# Mutating a minibinder against a DUF2384 domain-containing protein

The target was a DUF2384 domain-containing protein from Actinomycetes.

Target sequence: MTVTGGSAGGAQRLAAHRARLLATEVFTYDTLQRLRGDRQASSTRTWVARTCAARELFTLTHDGQTIVPAFQFAADKSLRPELRPLLEALAVGGVDGWQLWTWLTSPSGLLSGGVPHEVVRTQPKRALRAAQRFSTPNAA

Starting binder sequence: MPSLNYAIKRAARAQGPRERERVFRFFVRRARREGRRRLSERELRALFERMVDAARAGDNDAFDEAWLEVYL

This is the structural model for those sequences.
């Protein structure tokens, strides 16, 4: 089995991986508006723009739609504040939305197989160091 | 040097062969530390060159395809 190149296997693996992520819970602007109870759609869009600028949330565009991965919310539907330092470090490192989603939700060798968005709940400094090391080749 | 992804994108646009090789060395070290697949240096070189080519073309999907070969 080849593990390199632009073969059909590689493209198929990427597509399957992204489909798996999209099959997890996500919000669109419409579902997020309902979740938040915003009376106007513009309030939801403004809130998304502000929270992304503050590094409290990330989104991505897929098929012309804004997708908001739901793991970023707590059970009470508030944003998880412990994620902000990770999002900031990864954004500074130039990690894009698909890579962000993938890294935050997959086991990481930098965390001994721990999943970063889970590790950050109990070991925030450890998760931050992992994000920094993932983002920069020269991080100590 | 900022992130490896950022360094690859910079190397694709303006950097000479020495910078490209230095970035490749960082890519190998990162892949060996974080990657979930055991890849030879030859395989890693091929993935790196695909990432550079994708960056030059502005093809984010091709870039991510190669990136995921290392990490998934």
């Amino acid at each position: 089995m080849t593990v390199t190149g632009g073969s059909a296997g590689g493209a198929q693996r990427l597509a399957a991986h992204r489909a798996r992520l999209l099959a997890t819970e996500v919000f669109t602007y419409d579902t997020l508006q309902r979740l938040r109870g915003d009376r106007q759609a513009s309030s939801t869009r403004t809130w998304v723009a502000r929270t992304c600028a503050a590094r409290e949330l990330f989104t991505l565009t897929h098929d012309g739609q804004t997708i908001v991965p739901a793991f970023q919310f707590a059970a009470d539907k508030s944003l998880r504040p412990e994620l902000r330092p990770l999002l900031e470090a990864l954004a500074v490192g130039g990690v894009d939305g698909w890579q962000l989603w993938t890294w935050l939700t997959s086991p990481s060798g930098l965390l001994s197989g721990g999943v970063p968005h889970e590790v950050v709940r109990t070991q925030p400094k450890r998760a931050l160091r992992a994000a920094q090391r993932f983002s920069t080749p020269n991080a100590a | 040097m900022p992130s490896l992804n950022y360094a690859i994108k910079r190397a694709a646009r303006a950097q000479g062969p020495r910078e490209r090789e230095r970035v490749f060395r960082f890519f190998v070290r990162r892949a060996r530390r974080e990657g979930r697949r055991r890849l030879s240096e030859r395989e890693l070189r091929a993935l790196f060159e695909r990432m550079v080519d994708a960056a030059r073309a502005g093809d984010n999907d091709a870039f991510d395809e190669a990136w995921l070969e290392v990490y998934l």

All structures and binding outcomes here were computed, and none was checked by experiment.

## Trial 1: asparagine 5 to aspartate

The binder's Asn5, in helix 1, became the similarly shaped but negative aspartate. The starting binder had no reliable placement on the target, so its contacts were unknown. Relative to the parent sequence, the best design so far, the mutation seemed to leave predicted complex formation unaffected. The placement stayed uncertain, and Asn5 was retained.

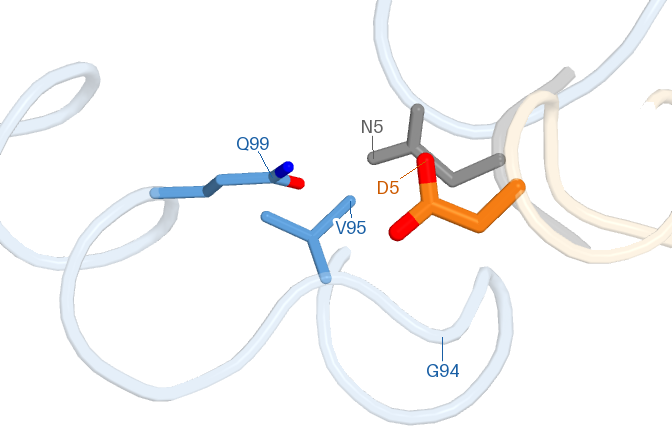
Binder asparagine 5 (gray) to aspartate (orange), with target Gly94, Val95 and Gln99 (blue). Here and below, any dashes link polar atoms that lie close in one sampled model; the text follows the consensus of the predictions, so the two can differ.

## Trial 2: phenylalanine 63 to leucine

In binder helix 4, Phe63, with no assignable partner, gave up its ring for a smaller, branched side chain. Leucine, when placed in the parent sequence, shifted predicted binding unfavorably and was dropped. No dependable model of the complex emerged to explain why.

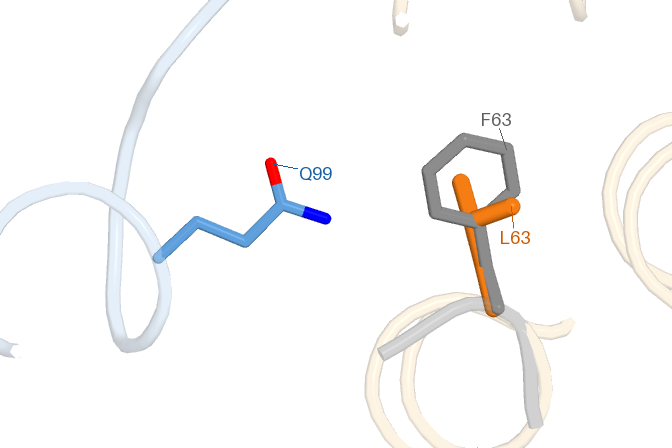
Binder phenylalanine 63 to leucine, with target Gln99.

## Trial 3: leucine 68 to threonine

Leu68, another helix 4 residue with unresolved contacts, became the shorter, polar threonine. The mutation was likely a setback, judging by the prediction, and leucine stayed. Losing hydrophobic surface may have mattered, though the variant's position on the target was too uncertain to show it.

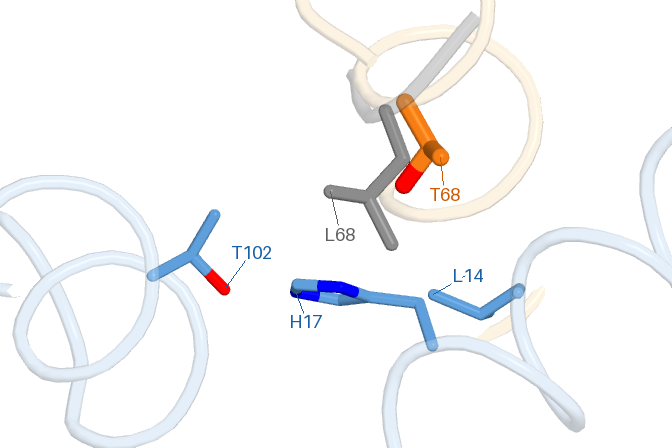
Binder leucine 68 to threonine, with target Leu14, His17 and Thr102.

## Trial 4: tryptophan 67 to leucine

The neighboring Trp67, also without known partners, was reduced to leucine. For this binder, the mutation hindered modelled binding and was discarded. Leucine's contacts could not be assigned either, but the broad indole ring may have offered packing or a hydrogen bond that leucine could not.

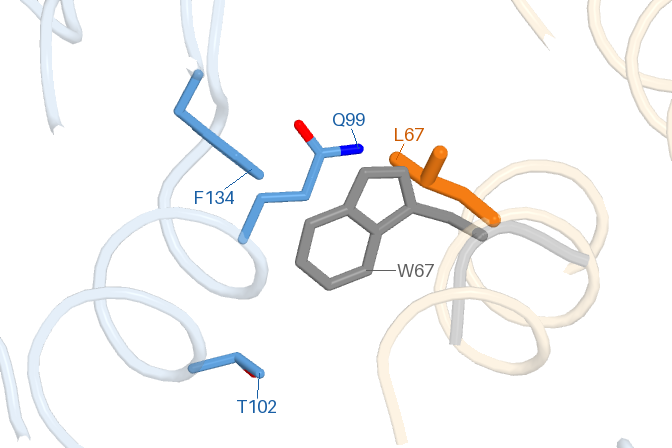
Binder tryptophan 67 to leucine, with target Gln99, Thr102 and Phe134.

## Trial 5: tyrosine 71 to tryptophan

Tyr71, late in binder helix 4 and with undetermined contacts, was enlarged to tryptophan. The computed verdict was essentially unchanged binding, so tyrosine remained. Exchanging one aromatic side chain for another did not settle how the binder docked.

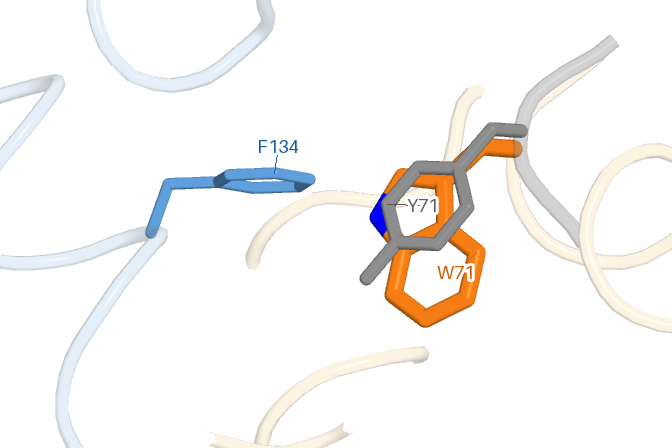
Binder tyrosine 71 to tryptophan, with target Phe134.

## Trial 6: leucine 68 to valine

The binder's Leu68, its partners unknown, was this time shortened to valine. In this binder, the mutation did not appreciably alter predicted binding, and it was not kept. The docking remained unclear, but valine is about the size of threonine, so threonine's penalty probably came from polarity more than from lost bulk.

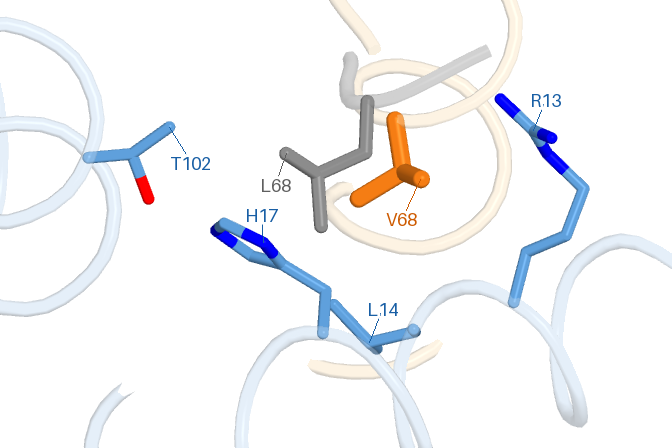
Binder leucine 68 to valine, with target Arg13, Leu14, His17 and Thr102.

## Trial 7: phenylalanine 63 to lysine

The binder's Phe63, with no established contacts, became a flexible, positive lysine. Relative to the parent sequence, this seemed to make little difference to modelled complex formation, and phenylalanine stayed. With lysine tolerated and leucine not, hydrophobicity alone could not explain this position, and there was no trustworthy interface to consult.

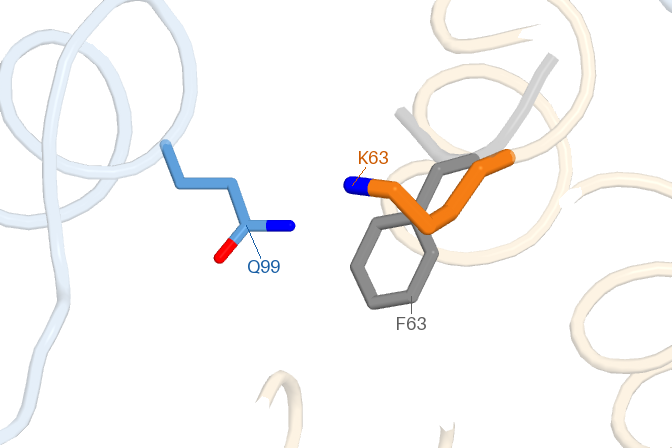
Binder phenylalanine 63 to lysine, with target Gln99.

## Trial 8: glutamate 65 to isoleucine

Glu65, in binder helix 4 and without a defined partner, traded its negative charge for a branched hydrocarbon. Isoleucine, when placed in the parent sequence, left predicted binding about where it was. The added hydrophobic surface produced no convincing docking and was not carried forward.

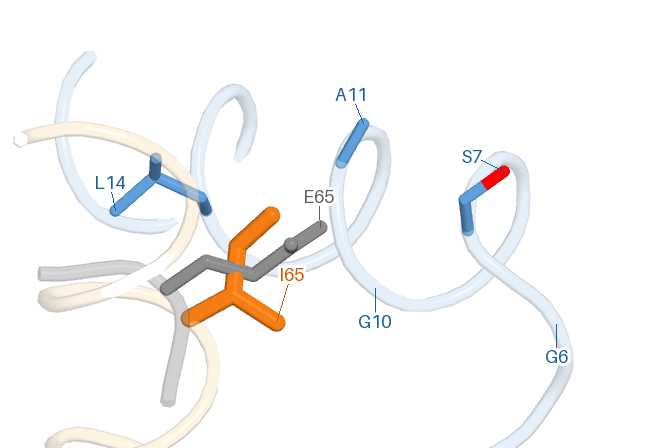
Binder glutamate 65 to isoleucine, with target Gly10, Ala11 and Leu14.

## Trial 9: arginine 29 to phenylalanine

In binder helix 2, Arg29, whose contacts were unknown, became phenylalanine. By the prediction, the mutation was likely a wash, and arginine was retained. An aromatic ring here left the binder's orientation unresolved.

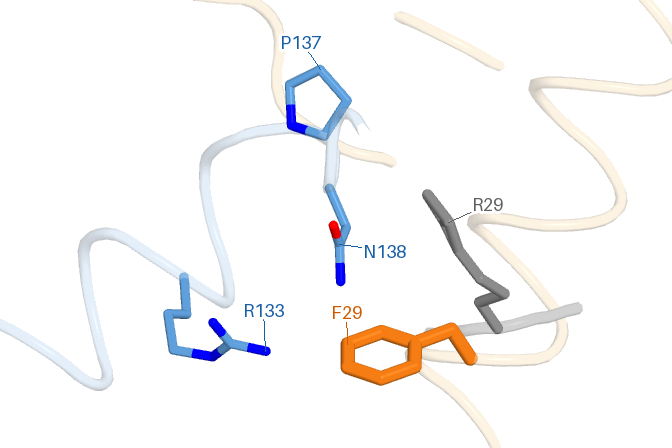
Binder arginine 29 to phenylalanine, with target Arg133, Pro137 and Asn138.

## Trial 10: arginine 30 to tryptophan

Arg30, next along helix 2 and likewise without assignable contacts, became tryptophan. For this binder, the mutation greatly helped predicted binding, and the variant became the parent sequence.

The complex now had a well-defined arrangement, in which Trp30 lay against the target's Phe134 and hydrogen-bonded to its backbone. An indole combines a rigid, hydrophobic face with an NH donor, and satisfying both at one site probably anchored the binder in a way that flexible arginine could not.

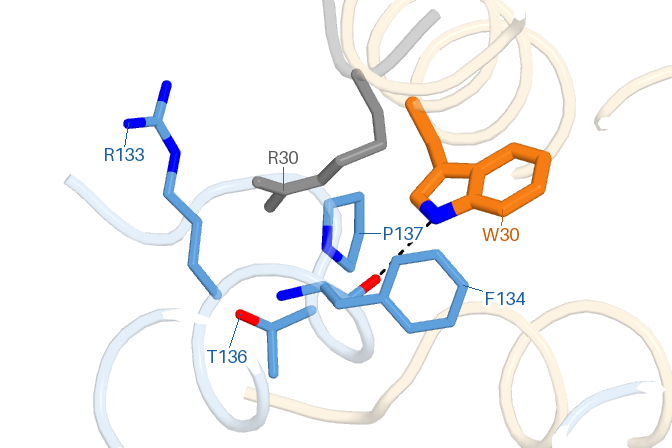
Binder arginine 30 to tryptophan, with target Arg133, Phe134, Thr136 and Pro137.

## Trial 11: methionine 1 to serine

Met1, in the binder's N-terminal loop, rested against the target's Asn138 and was changed to serine. The computed verdict was improved binding, and Ser1 joined Trp30 in the parent sequence.

Serine only grazed the target's Thr136 and Asn138, so new contacts did not explain the gain. A small, polar residue may simply have suited these polar neighbors better than a long, hydrophobic one.

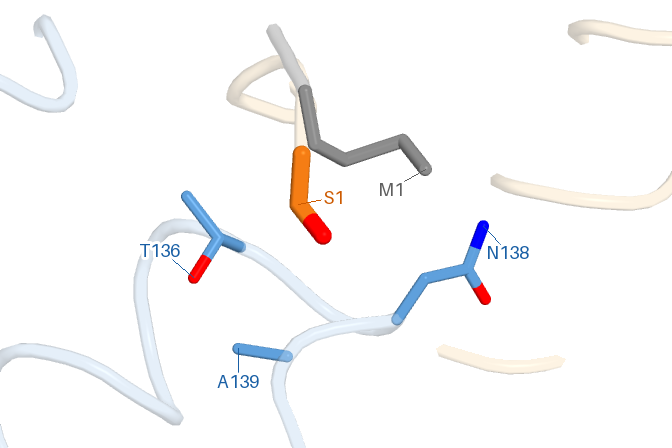
Binder methionine 1 to serine, with target Thr136, Asn138 and Ala139.

## Trial 12: serine 3 to glycine

Ser3, in the same loop, sat against the target's Gly93 and hydrogen-bonded to its backbone before being trimmed to glycine. In this binder, the mutation reduced predicted binding and was rejected.

Gly3 lost the hydrogen bond and merely brushed target Val92, Gly93, Ser135 and Thr136. Elsewhere, binder Glu69 came off target Gly10, and binder Asp64 no longer lay near the like-charged target Asp96. The missing bond and a looser loop probably outweighed any relief from that repulsion.

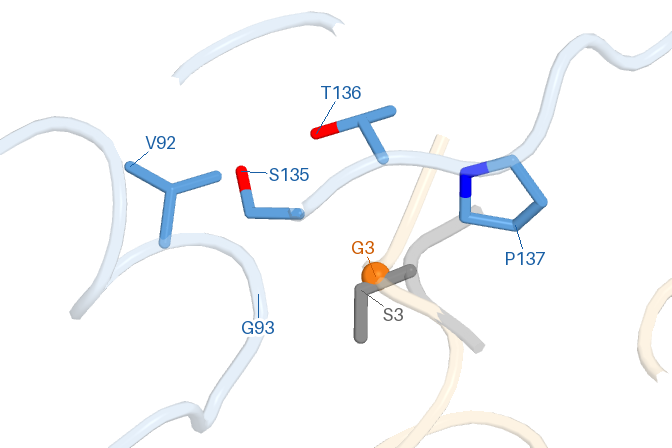
Binder serine 3 to glycine, with target Val92, Gly93, Ser135 and Thr136.

## Trial 13: tyrosine 6 to histidine

Tyr6, in binder helix 1, lay across the target's Gly93 and Gly94 and was replaced by histidine. Relative to the parent sequence, the mutation seemed to leave predicted complex formation much the same, and tyrosine stayed.

His6 covered both glycines and added a hydrogen bond to the backbone of target Val92, while binder Arg33 gained one to the backbone of target Ala139. The extra bonds brought no clear benefit, but a smaller ring apparently sufficed for the packing.

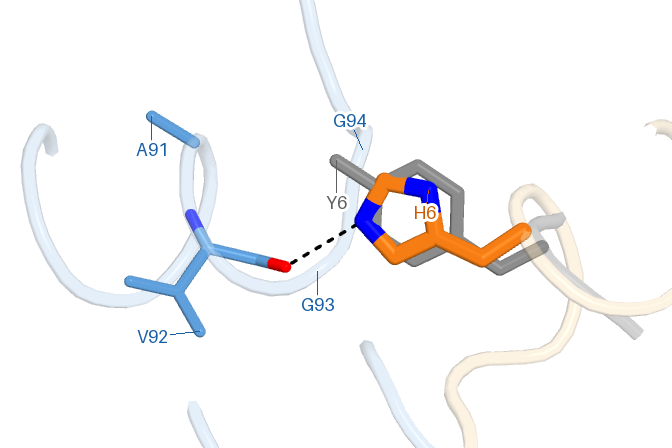
Binder tyrosine 6 to histidine, with target Val92, Gly93 and Gly94.

## Trial 14: tyrosine 6 to glutamine

The same Tyr6, resting on target Gly93 and Gly94, next became glutamine. This mutation, when placed in the parent sequence, shifted modelled binding unfavorably and was dropped.

Like histidine, Gln6 hydrogen-bonded to the backbone of target Val92, but it lost the glycine packing, and binder Glu69 lost its contact with target Gly10. Glycines leave the main chain exposed, and covering it with a flat ring seemed to matter more than the added bond.

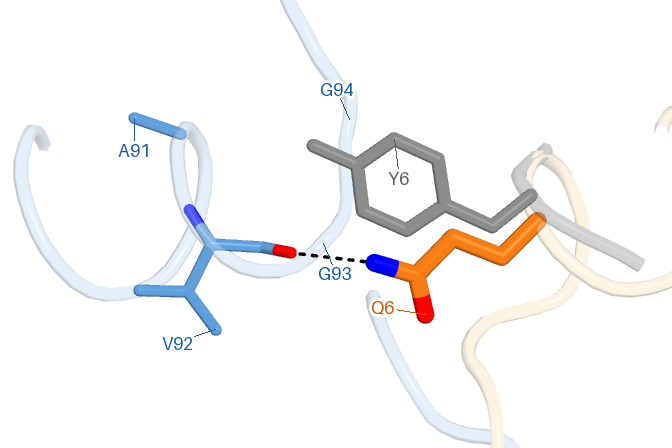
Binder tyrosine 6 to glutamine, with target Val92, Gly93 and Gly94.

## Trial 15: arginine 36 to valine

Arg36, in the binder loop after helix 2, hydrogen-bonded to the backbone of target Pro107 and was changed to valine. The mutation was likely a major setback for predicted binding, and arginine was kept.

Short and lacking a side-chain donor, Val36 made no lasting target contact. Binder Arg37 left target Arg13, while binder Arg38 approached that same positive charge. Binder Arg33 settled against target Leu110, and binder Asp64 parted from target Asp96. The lost hydrogen bond had plausibly pinned the loop, which would explain such widespread shifts.

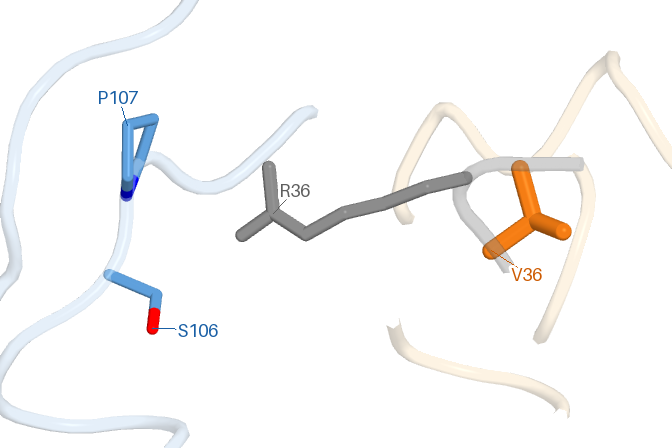
Binder arginine 36 to valine, with target Ser106 and Pro107.

## Trial 16: arginine 29 to tyrosine

The binder's Arg29, which made only glancing contact with target Pro137, became tyrosine. For this binder, the mutation was predicted to be roughly neutral for binding, and it was not adopted.

Tyr29 did lie against Pro137, as aromatic rings often do with proline. That packing may have added little because other binder residues already covered the proline.

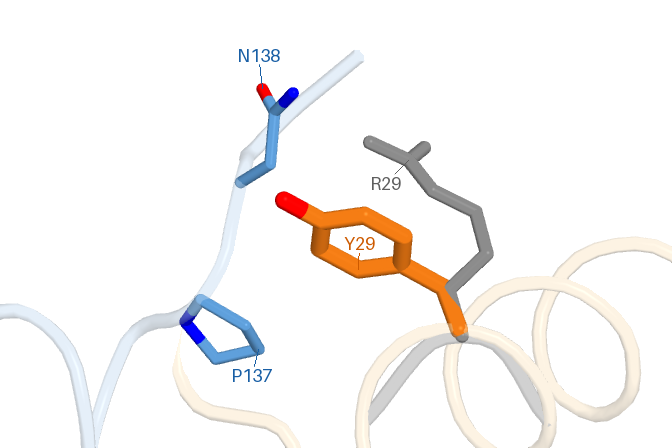
Binder arginine 29 to tyrosine, with target Pro137 and Asn138.

## Trial 17: arginine 33 to glutamine

Arg33, in binder helix 2, was replaced by the shorter, neutral glutamine. The arginine had pressed against target Arg133 and Pro137 and hydrogen-bonded to both backbones, with its charge near that of Arg133. The computed verdict was reduced binding, so the parent sequence stood.

Gln33 scarcely reached Arg133, and binder Trp30 lost its hydrogen bond to target Phe134. Arginine's reach and donors apparently outweighed the charge repulsion, and may also have helped keep Trp30 aligned.

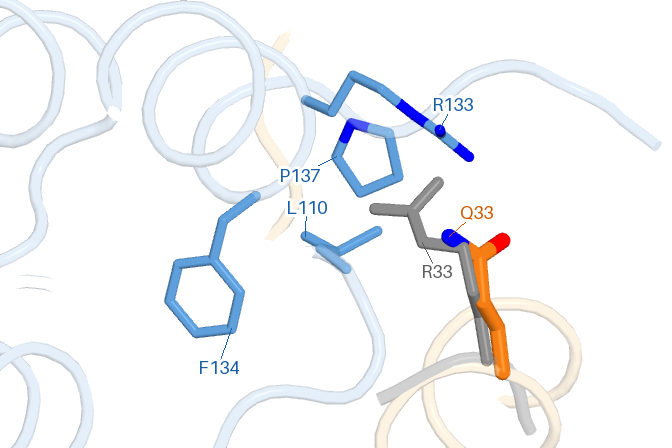
Binder arginine 33 to glutamine, with target Leu110, Arg133, Phe134 and Pro137.

## The resulting design and what the target favored

The best design carried arginine 30 to tryptophan and methionine 1 to serine, and was predicted to bind far better than the start, through a well-defined interface.

Final binder sequence: SPSLNYAIKRAARAQGPRERERVFRFFVRWARREGRRRLSERELRALFERMVDAARAGDNDAFDEAWLEVYL

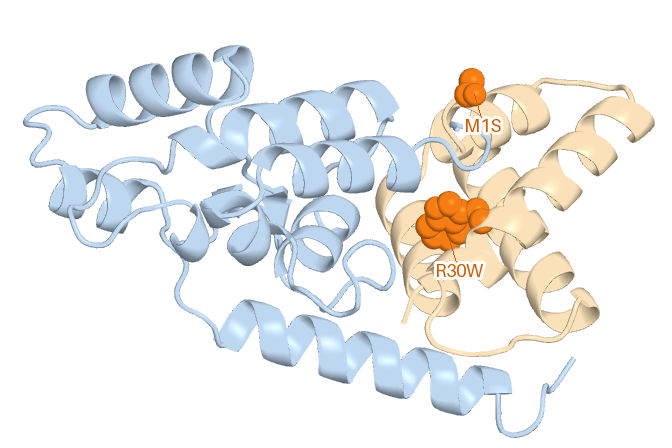
The final complex, with the target pale blue, the binder pale orange and its mutated Ser1 and Trp30 side chains as orange spheres.

Above all, the predictions favored tryptophan at binder position 30, against target Phe134. They also favored side chains that hydrogen-bonded to exposed target backbone: arginine at 33 for Arg133 and Pro137, arginine at 36 for Pro107, and serine at 3 for Gly93. A flat ring suited binder position 6, over target Gly93 and Gly94, and serine was preferred to methionine at position 1.

Binder helix 4 supplied much of the remaining modelled interface. Its Trp67 hydrogen-bonded to target Gln99 and touched Phe134, while its Leu68 met target Leu14 and Thr102, consistent with the earlier preference for an indole at 67 and a nonpolar residue at 68. Binder Glu65 formed a salt bridge with target Arg18, though its value was not tested in the docked design.

The predictions argued against stripping away the backbone-binding side chains, especially Arg36, and against glutamine at binder position 6, leucine at 63 or 67, and threonine at 68. Extra contacts alone, as with His6 or Tyr29, earned no clear predicted gain.